Reading the interface of a minibinder against a TrmH family RNA methyltransferase

An isoleucine at the end of a helix stands out in this site, a hydrophobic side chain with serines on either side and acidic residues close by. It belongs to the target, a TrmH family RNA methyltransferase from Flavobacteriales, and the sequence here may be just one domain of that protein.

Target sequence: MLQHNHKSTPFSEEKNDLILVCDNLQSPANIGAIFRLCDAFGVKKILSNVAFDMSSNRLKRTSRNTEKHIPFEITESLPARVVQLQQQGYVTIALEIATASIALPNLSLQSKQKIVLIIGNEKHGVSEELLSISDITTHIQMYGQNSSMNVAQATAIALYELTKH

Starting minibinder, 74 residues: MSEIIRNFFKELYAEALKEAPKNKRVYDIPLEVNREALKILKEANGNLTDEEKKELAKKYMKIFKEKVKEILAQ

Here is the predicted structure of the unmutated complex.
């Protein structure tokens, strides 16, 4: 495996001012995949209410060293931190199937909108407390018999949609 | 979710942000209040008027402030 010829390219706030919030995300494989996705899509920062086990080999195998580059913060209160970001001009979008959920392609966002994307627990989804303060709830339209999608896979689709341009 | 109720929940957490540097256990209180208010809203099955929502918010903001005062007095 050849190492990348790494050029230091500063992250442009105006292009990818997106913060990912992980609500009770626990699987090391999913956490590692999330780091890799955030690197690929230029996500500004990760917030979590669950500590990441940075010594986990499962996390390291899926993250492929991106855990060393993407800023992350572990917070005692995700809802309070999300409100703080809303006060700074972020629109908050929860990725969850809910009664008032809007299909992802149908979102109407302003150009250069600052975004918080909230993803949830592997089994339980996004907590009601976070949903209750989120500006938008969005989902990925599915057509099969399965009622759920892996959270890292769903995050990849959402990040692609939200960062195209 | 009603914008009245969403704004009430946002206010709870904004107040907790202000007080948390004094005692981080303050963050537990808006979660408790949020859960209690959500339970009441579910039991009402969407039948609360805007005035009833405002009264619910007023009642639970008072409870929140009393609980914060107790924690900070320790």

The structures are models, and every gain, loss or tie in binding comes from computation, with nothing measured.

The isoleucine is target I133. Together with P79, A80 and V83 on another helix, it offers a nonpolar surface, bordered by the acidic E76, E128, E129 and D135. The binder faces this site with its first two helices. Each variant adds one mutation to the baseline, meaning the best design so far, and is compared with it.

I71L, in binder helix 3, is predicted to improve binding and becomes the baseline. Neither isoleucine nor leucine keeps a steady contact with the target here, so the interface does not explain the gain. Leucine generally suits a helix better than the beta-branched isoleucine, and it may help the binder hold its fold.

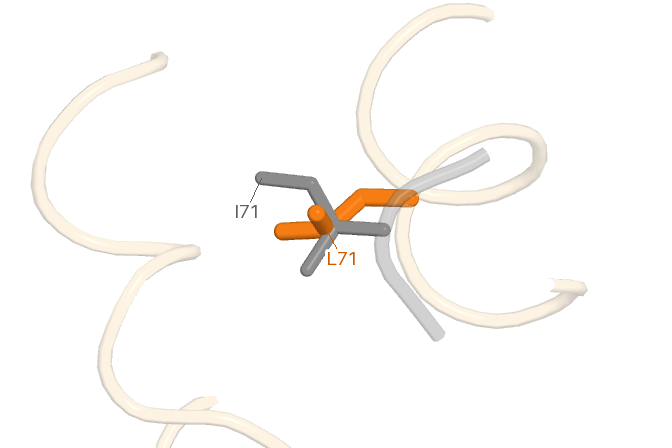
Binder mutation I71L, with the old side chain in gray and the new in orange; target residues are blue in the close-ups, though none is near enough to appear here. The close-ups each come from a single predicted structure, whose polar contacts are dashed; the text follows the consensus of the predictions, so the two can differ.

Y13T, in helix 1, is expected to be a far weaker binder and is dropped. The binder's tyrosine lies against target P79, A80, V83 and I133, spanning the nonpolar surface between the two target helices. With threonine, the binder cannot be placed on the target with confidence. A side chain this short probably cannot cover the area that the ring does.

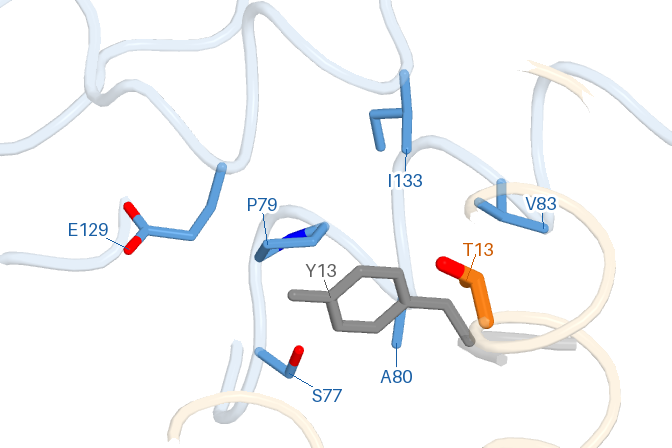
Y13T laid onto the baseline's pose, with target S77, P79, A80, V83, E129 and I133.

In helix 2, Y27N is predicted to weaken binding, so the tyrosine stays. In the baseline it rests on target E76, S77 and A80, whereas asparagine only grazes S77 and A80. The salt bridge from binder K24 to target E76 also disappears. The ring likely supplies useful packing of its own while steadying this end of the helix.

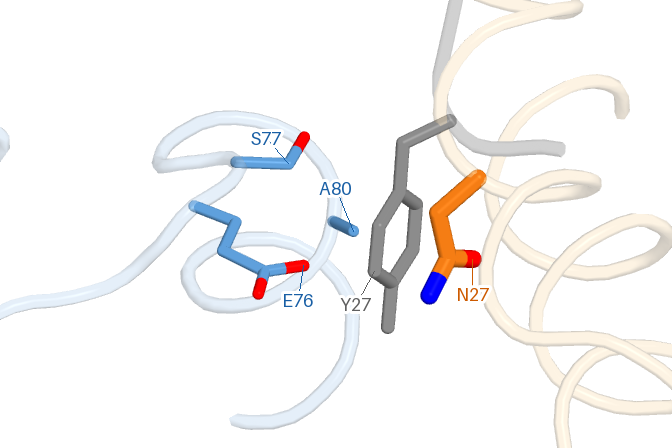
Y27N beside target E76, S77 and A80.

R6N is predicted to impair binding severely and is not kept. From helix 1, the arginine leans on target I133 and donates a hydrogen bond to the backbone of S134. Asparagine holds no lasting contact, and the binder shifts on the target. Its amide can form hydrogen bonds too, but it is uncharged and presumably too short to reach that backbone.

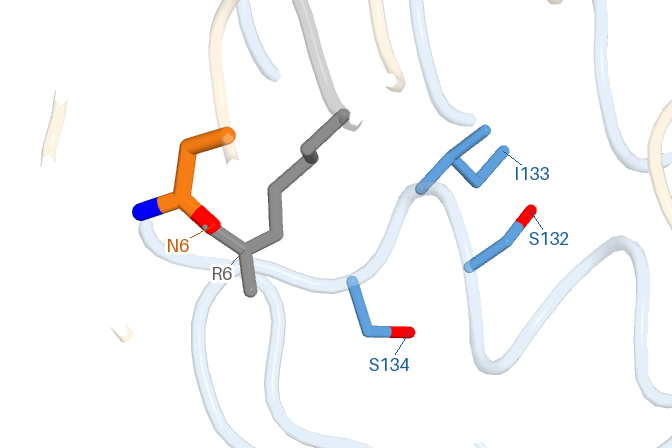
R6N with target S132, I133 and S134.

With L38H in helix 2, the design is expected to bind much more weakly, and the baseline stands. Leucine sits against target E128. Histidine keeps that contact and adds hydrogen bonds to E128 and S132, but binder R35 no longer packs against target E129, and binder K42 loses its salt bridge with E128. The polar ring seems to make its own bonds at its neighbors' expense, a good reason to look beyond the mutated residue.

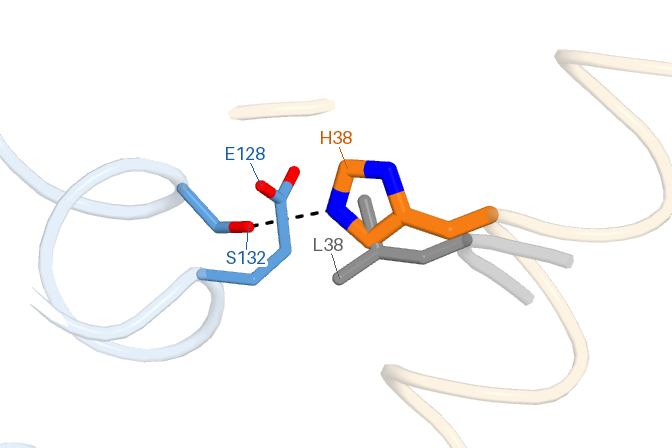
L38H next to target E128 and S132.

P30A, also in helix 2, is predicted to strengthen binding and joins I71L in the baseline. Neither residue touches the target consistently, and the hydrogen bond from binder N34 to target S132 is actually lost, so the contacts do not account for the result. The likely cause lies within the binder. Proline lacks the backbone NH needed for helical hydrogen bonding, while alanine is an excellent helix former.

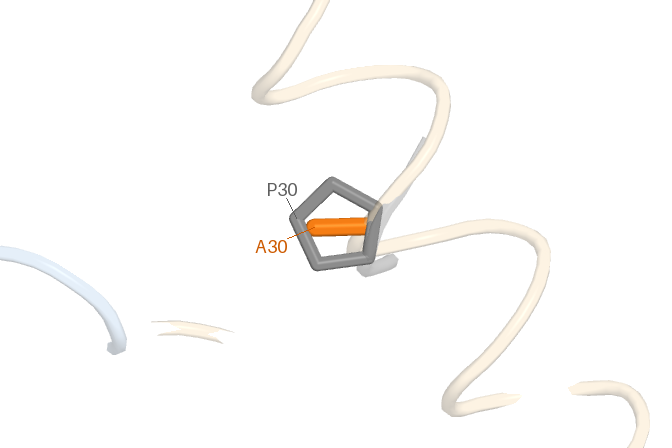
P30A, with no target residue close enough to be drawn.

K24R leaves predicted binding about where it was, and lysine is retained. Both side chains reach from helix 2 to lie against target E76 and form a salt bridge with it. Either positive group apparently serves this glutamate equally well.

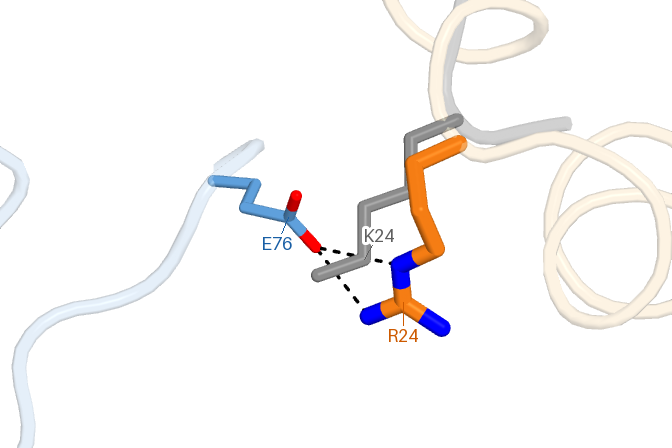
K24R and target E76.

Y13I is expected to hurt binding badly and is set aside. The tyrosine's packing against target P79, A80, V83 and I133 gives way to a model with no reliable binding position. Isoleucine is nonpolar, so taken with Y13T this suggests that hydrophobicity alone is insufficient and that the ring's reach and flat face matter. Both replacements are also beta-branched, which may add a cost in the helix.

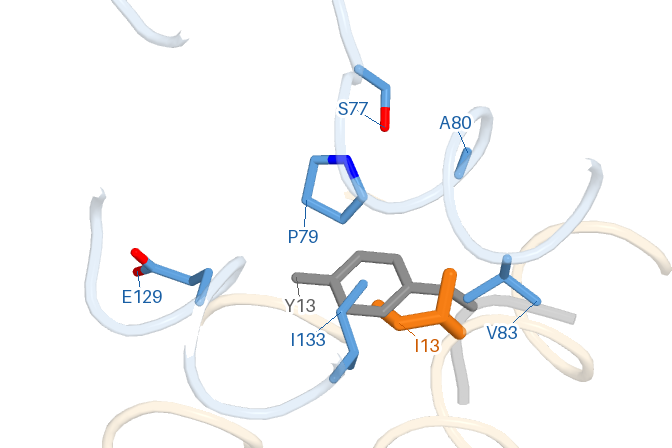
Y13I among target S77, P79, A80, V83, E129 and I133.

The K10R variant is predicted to bind about as tightly as the baseline, which keeps its lysine. This helix 1 residue runs along target V83, Q86 and I133 and pairs with D135. Arginine does all of that and adds hydrogen bonds to Q86 and the backbone of I133, while binder L38 loses a contact it now has with target S132. A long aliphatic stem ending in a positive charge, common to both, may be what counts.

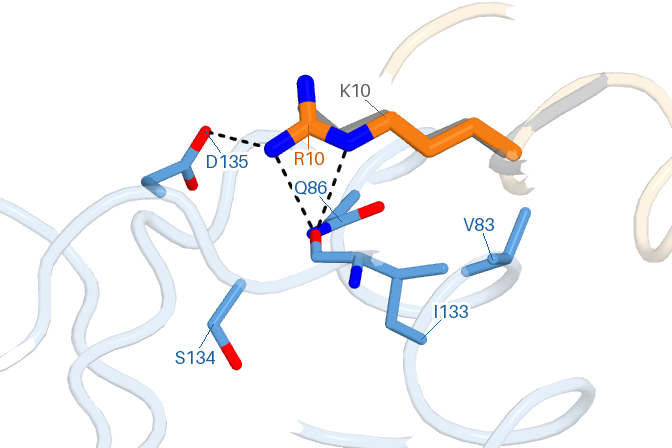
K10R with target V83, Q86, I133, S134 and D135.

N34H, in helix 2, makes no real difference to predicted binding and is not carried forward. Histidine lies against target E129 as asparagine does, and it forms a hydrogen bond to S132. Nearby, binder L38 trades its contact with target S132 for one with E129, and binder K42 gains packing against E128. This looks like a local rearrangement with little net benefit.

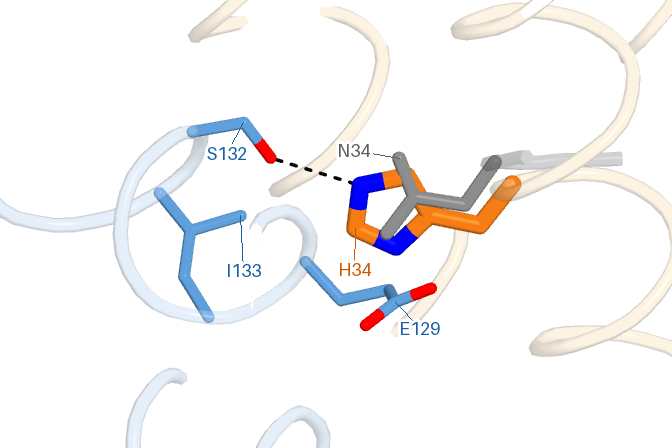
N34H facing target E129, S132 and I133.

R6K is expected to preserve binding without improving it, so arginine remains. Lysine keeps the contact with target I133 and the hydrogen bond to the S134 backbone, adding packing against S134 and a bond to the backbone of D135. Set beside R6N, this suggests that the position needs a long, positively charged donor able to reach the target loop.

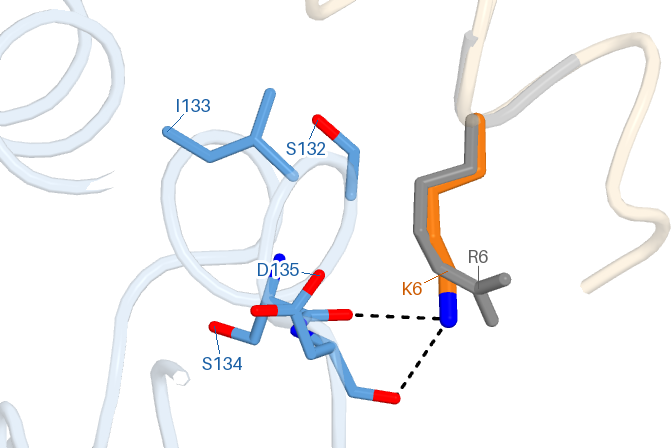
R6K alongside target S132, I133, S134 and D135.

F9I, in helix 1, is predicted to bind more weakly and is discarded. Phenylalanine covers target S132, while isoleucine touches I133 instead. Pairing two isoleucines sounds attractive, but it seems to be a poor exchange for a broad ring lying over the serine.

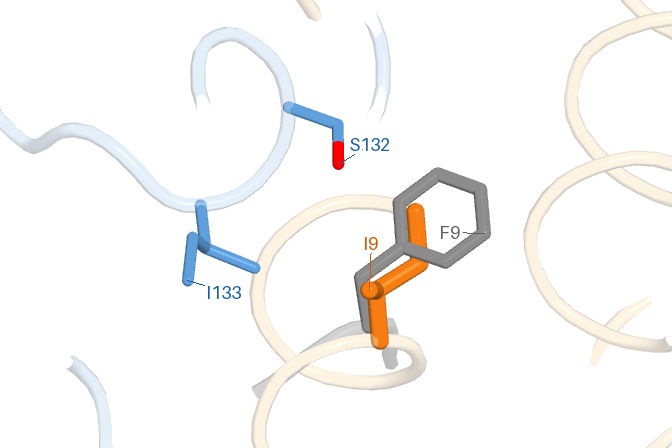
F9I near target S132 and I133.

At the same position, F9Y is predicted to impair binding, and phenylalanine stays. Tyrosine still covers target S132, but binder K10 loses touch with target V83, and binder L38 with S132. Those losses may not explain the outcome by themselves. The only chemical addition is a hydroxyl, so one reading is that the ring's surroundings accommodate a polar tip poorly.

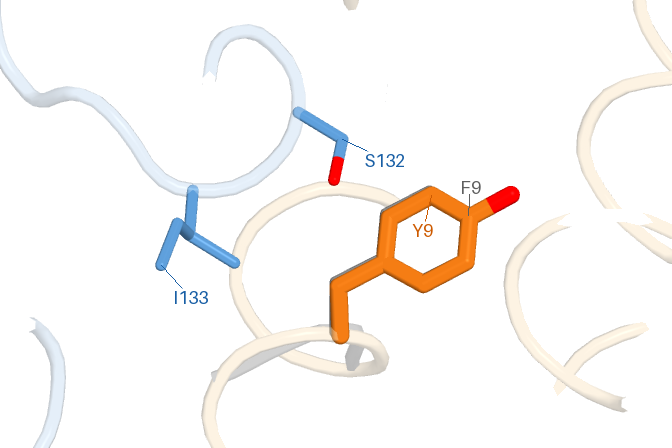
F9Y near target S132 and I133.

Predicted binding is essentially unchanged by N34Q, which is not adopted. Glutamine keeps the packing against target E129 and adds hydrogen bonds to its backbone and to S132. Binder L38 moves from target S132 to E129, and binder K10 loses its contact with target V83. The same losses accompany F9Y, so either the new contacts offset them here or they matter little.

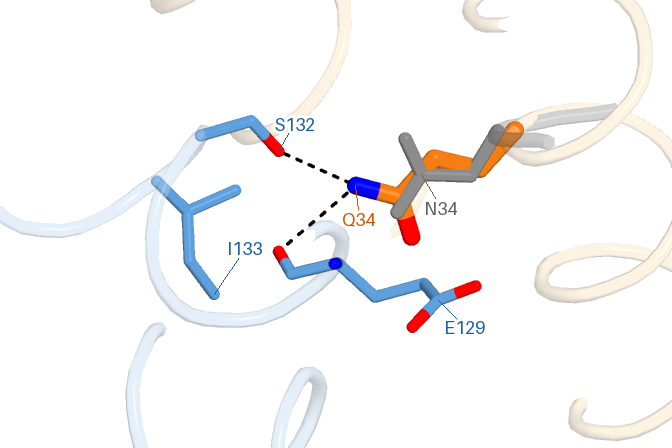
N34Q facing target E129, S132 and I133.

A14G, in helix 1, is expected neither to help nor to hurt, and alanine is kept. Both residues only brush target V83 and Q87, so the methyl group probably contributes little to the interface. Binder K10 again comes away from V83, which suggests that this particular contact is dispensable.

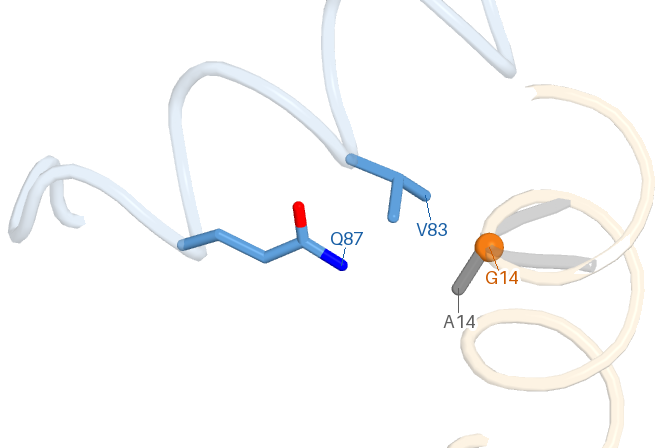
A14G with target V83 and Q87.

M1H gives a design with about the same predicted affinity, leaving the baseline as it is. In the loop at the binder's N terminus, methionine and histidine both rest against target S132. Chain ends are often mobile, which may be why such different side chains are interchangeable here.

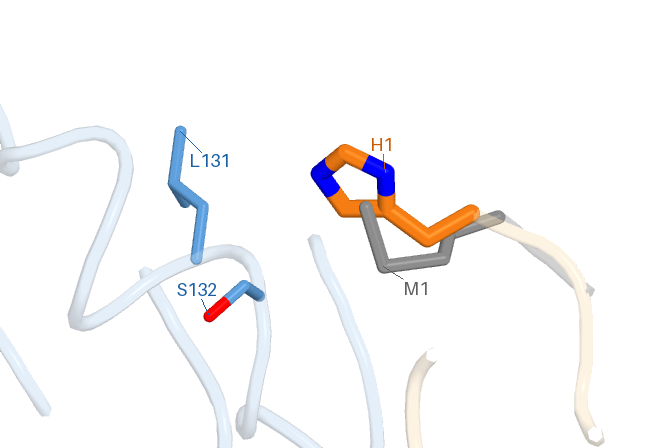
M1H beside target L131 and S132.

N34R is predicted to weaken binding sharply and is rejected. Arginine retains asparagine's packing against target E129 and adds hydrogen bonds to S132 and the backbone of E128, but it forms no salt bridge with either glutamate. Meanwhile binder L31 and R35 lose their packing against E129, which now touches and hydrogen bonds to binder Y13, and binder R6 comes off target I133. Since histidine and glutamine are tolerated, the longer, charged arginine probably crowds this spot and disturbs the arrangement around E129.

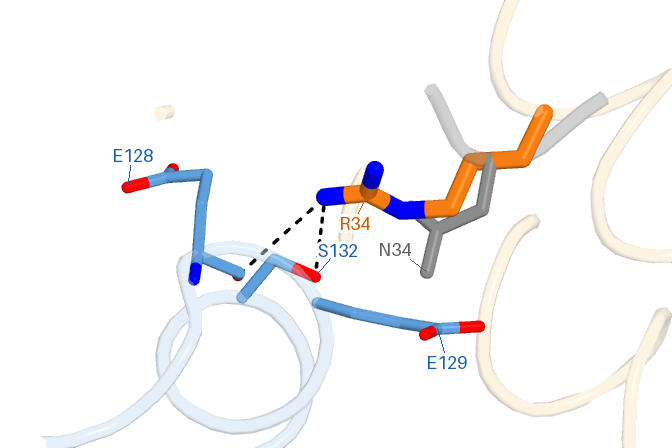
N34R with target E128, E129 and S132.

The best design overall is the starting sequence with I71L and P30A. It is expected to be a much stronger binder than the start, and its interface is modelled with confidence.

Final sequence: MSEIIRNFFKELYAEALKEAPKNKRVYDIALEVNREALKILKEANGNLTDEEKKELAKKYMKIFKEKVKELLAQ

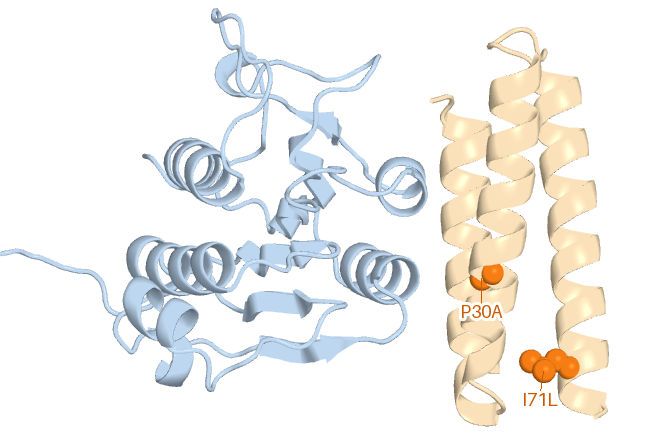
The whole final complex, with the target in pale blue, the binder in pale orange and the side chains changed by P30A and I71L as orange spheres.

For this target, the predictions favor a large aromatic residue at binder position 13, spanning target P79, A80, V83 and I133. They also prefer phenylalanine at position 9 over target S132, tyrosine at 27 against S77 and A80, and leucine at 38 against E128 and S132. Around that packing, long positive side chains suit the site. Either lysine or arginine serves at binder position 6, reaching the target's S134 backbone, and at 10 and 24, pairing with D135 and E76. Position 34 accepts a medium-sized polar residue such as asparagine, histidine or glutamine, while positions 1 and 14 tolerate the mutations tried.

The predictions argue against replacing the aromatic rings with smaller side chains, adding a hydroxyl at binder position 9, shortening position 6 to asparagine, or placing histidine at 38 or arginine at 34. Extra hydrogen bonds to the target bring no predicted gain in these variants. The gains come from alanine at 30 and leucine at 71, both without steady target contact, so the favored binder keeps its interface side chains and backs them with residues that suit a helix.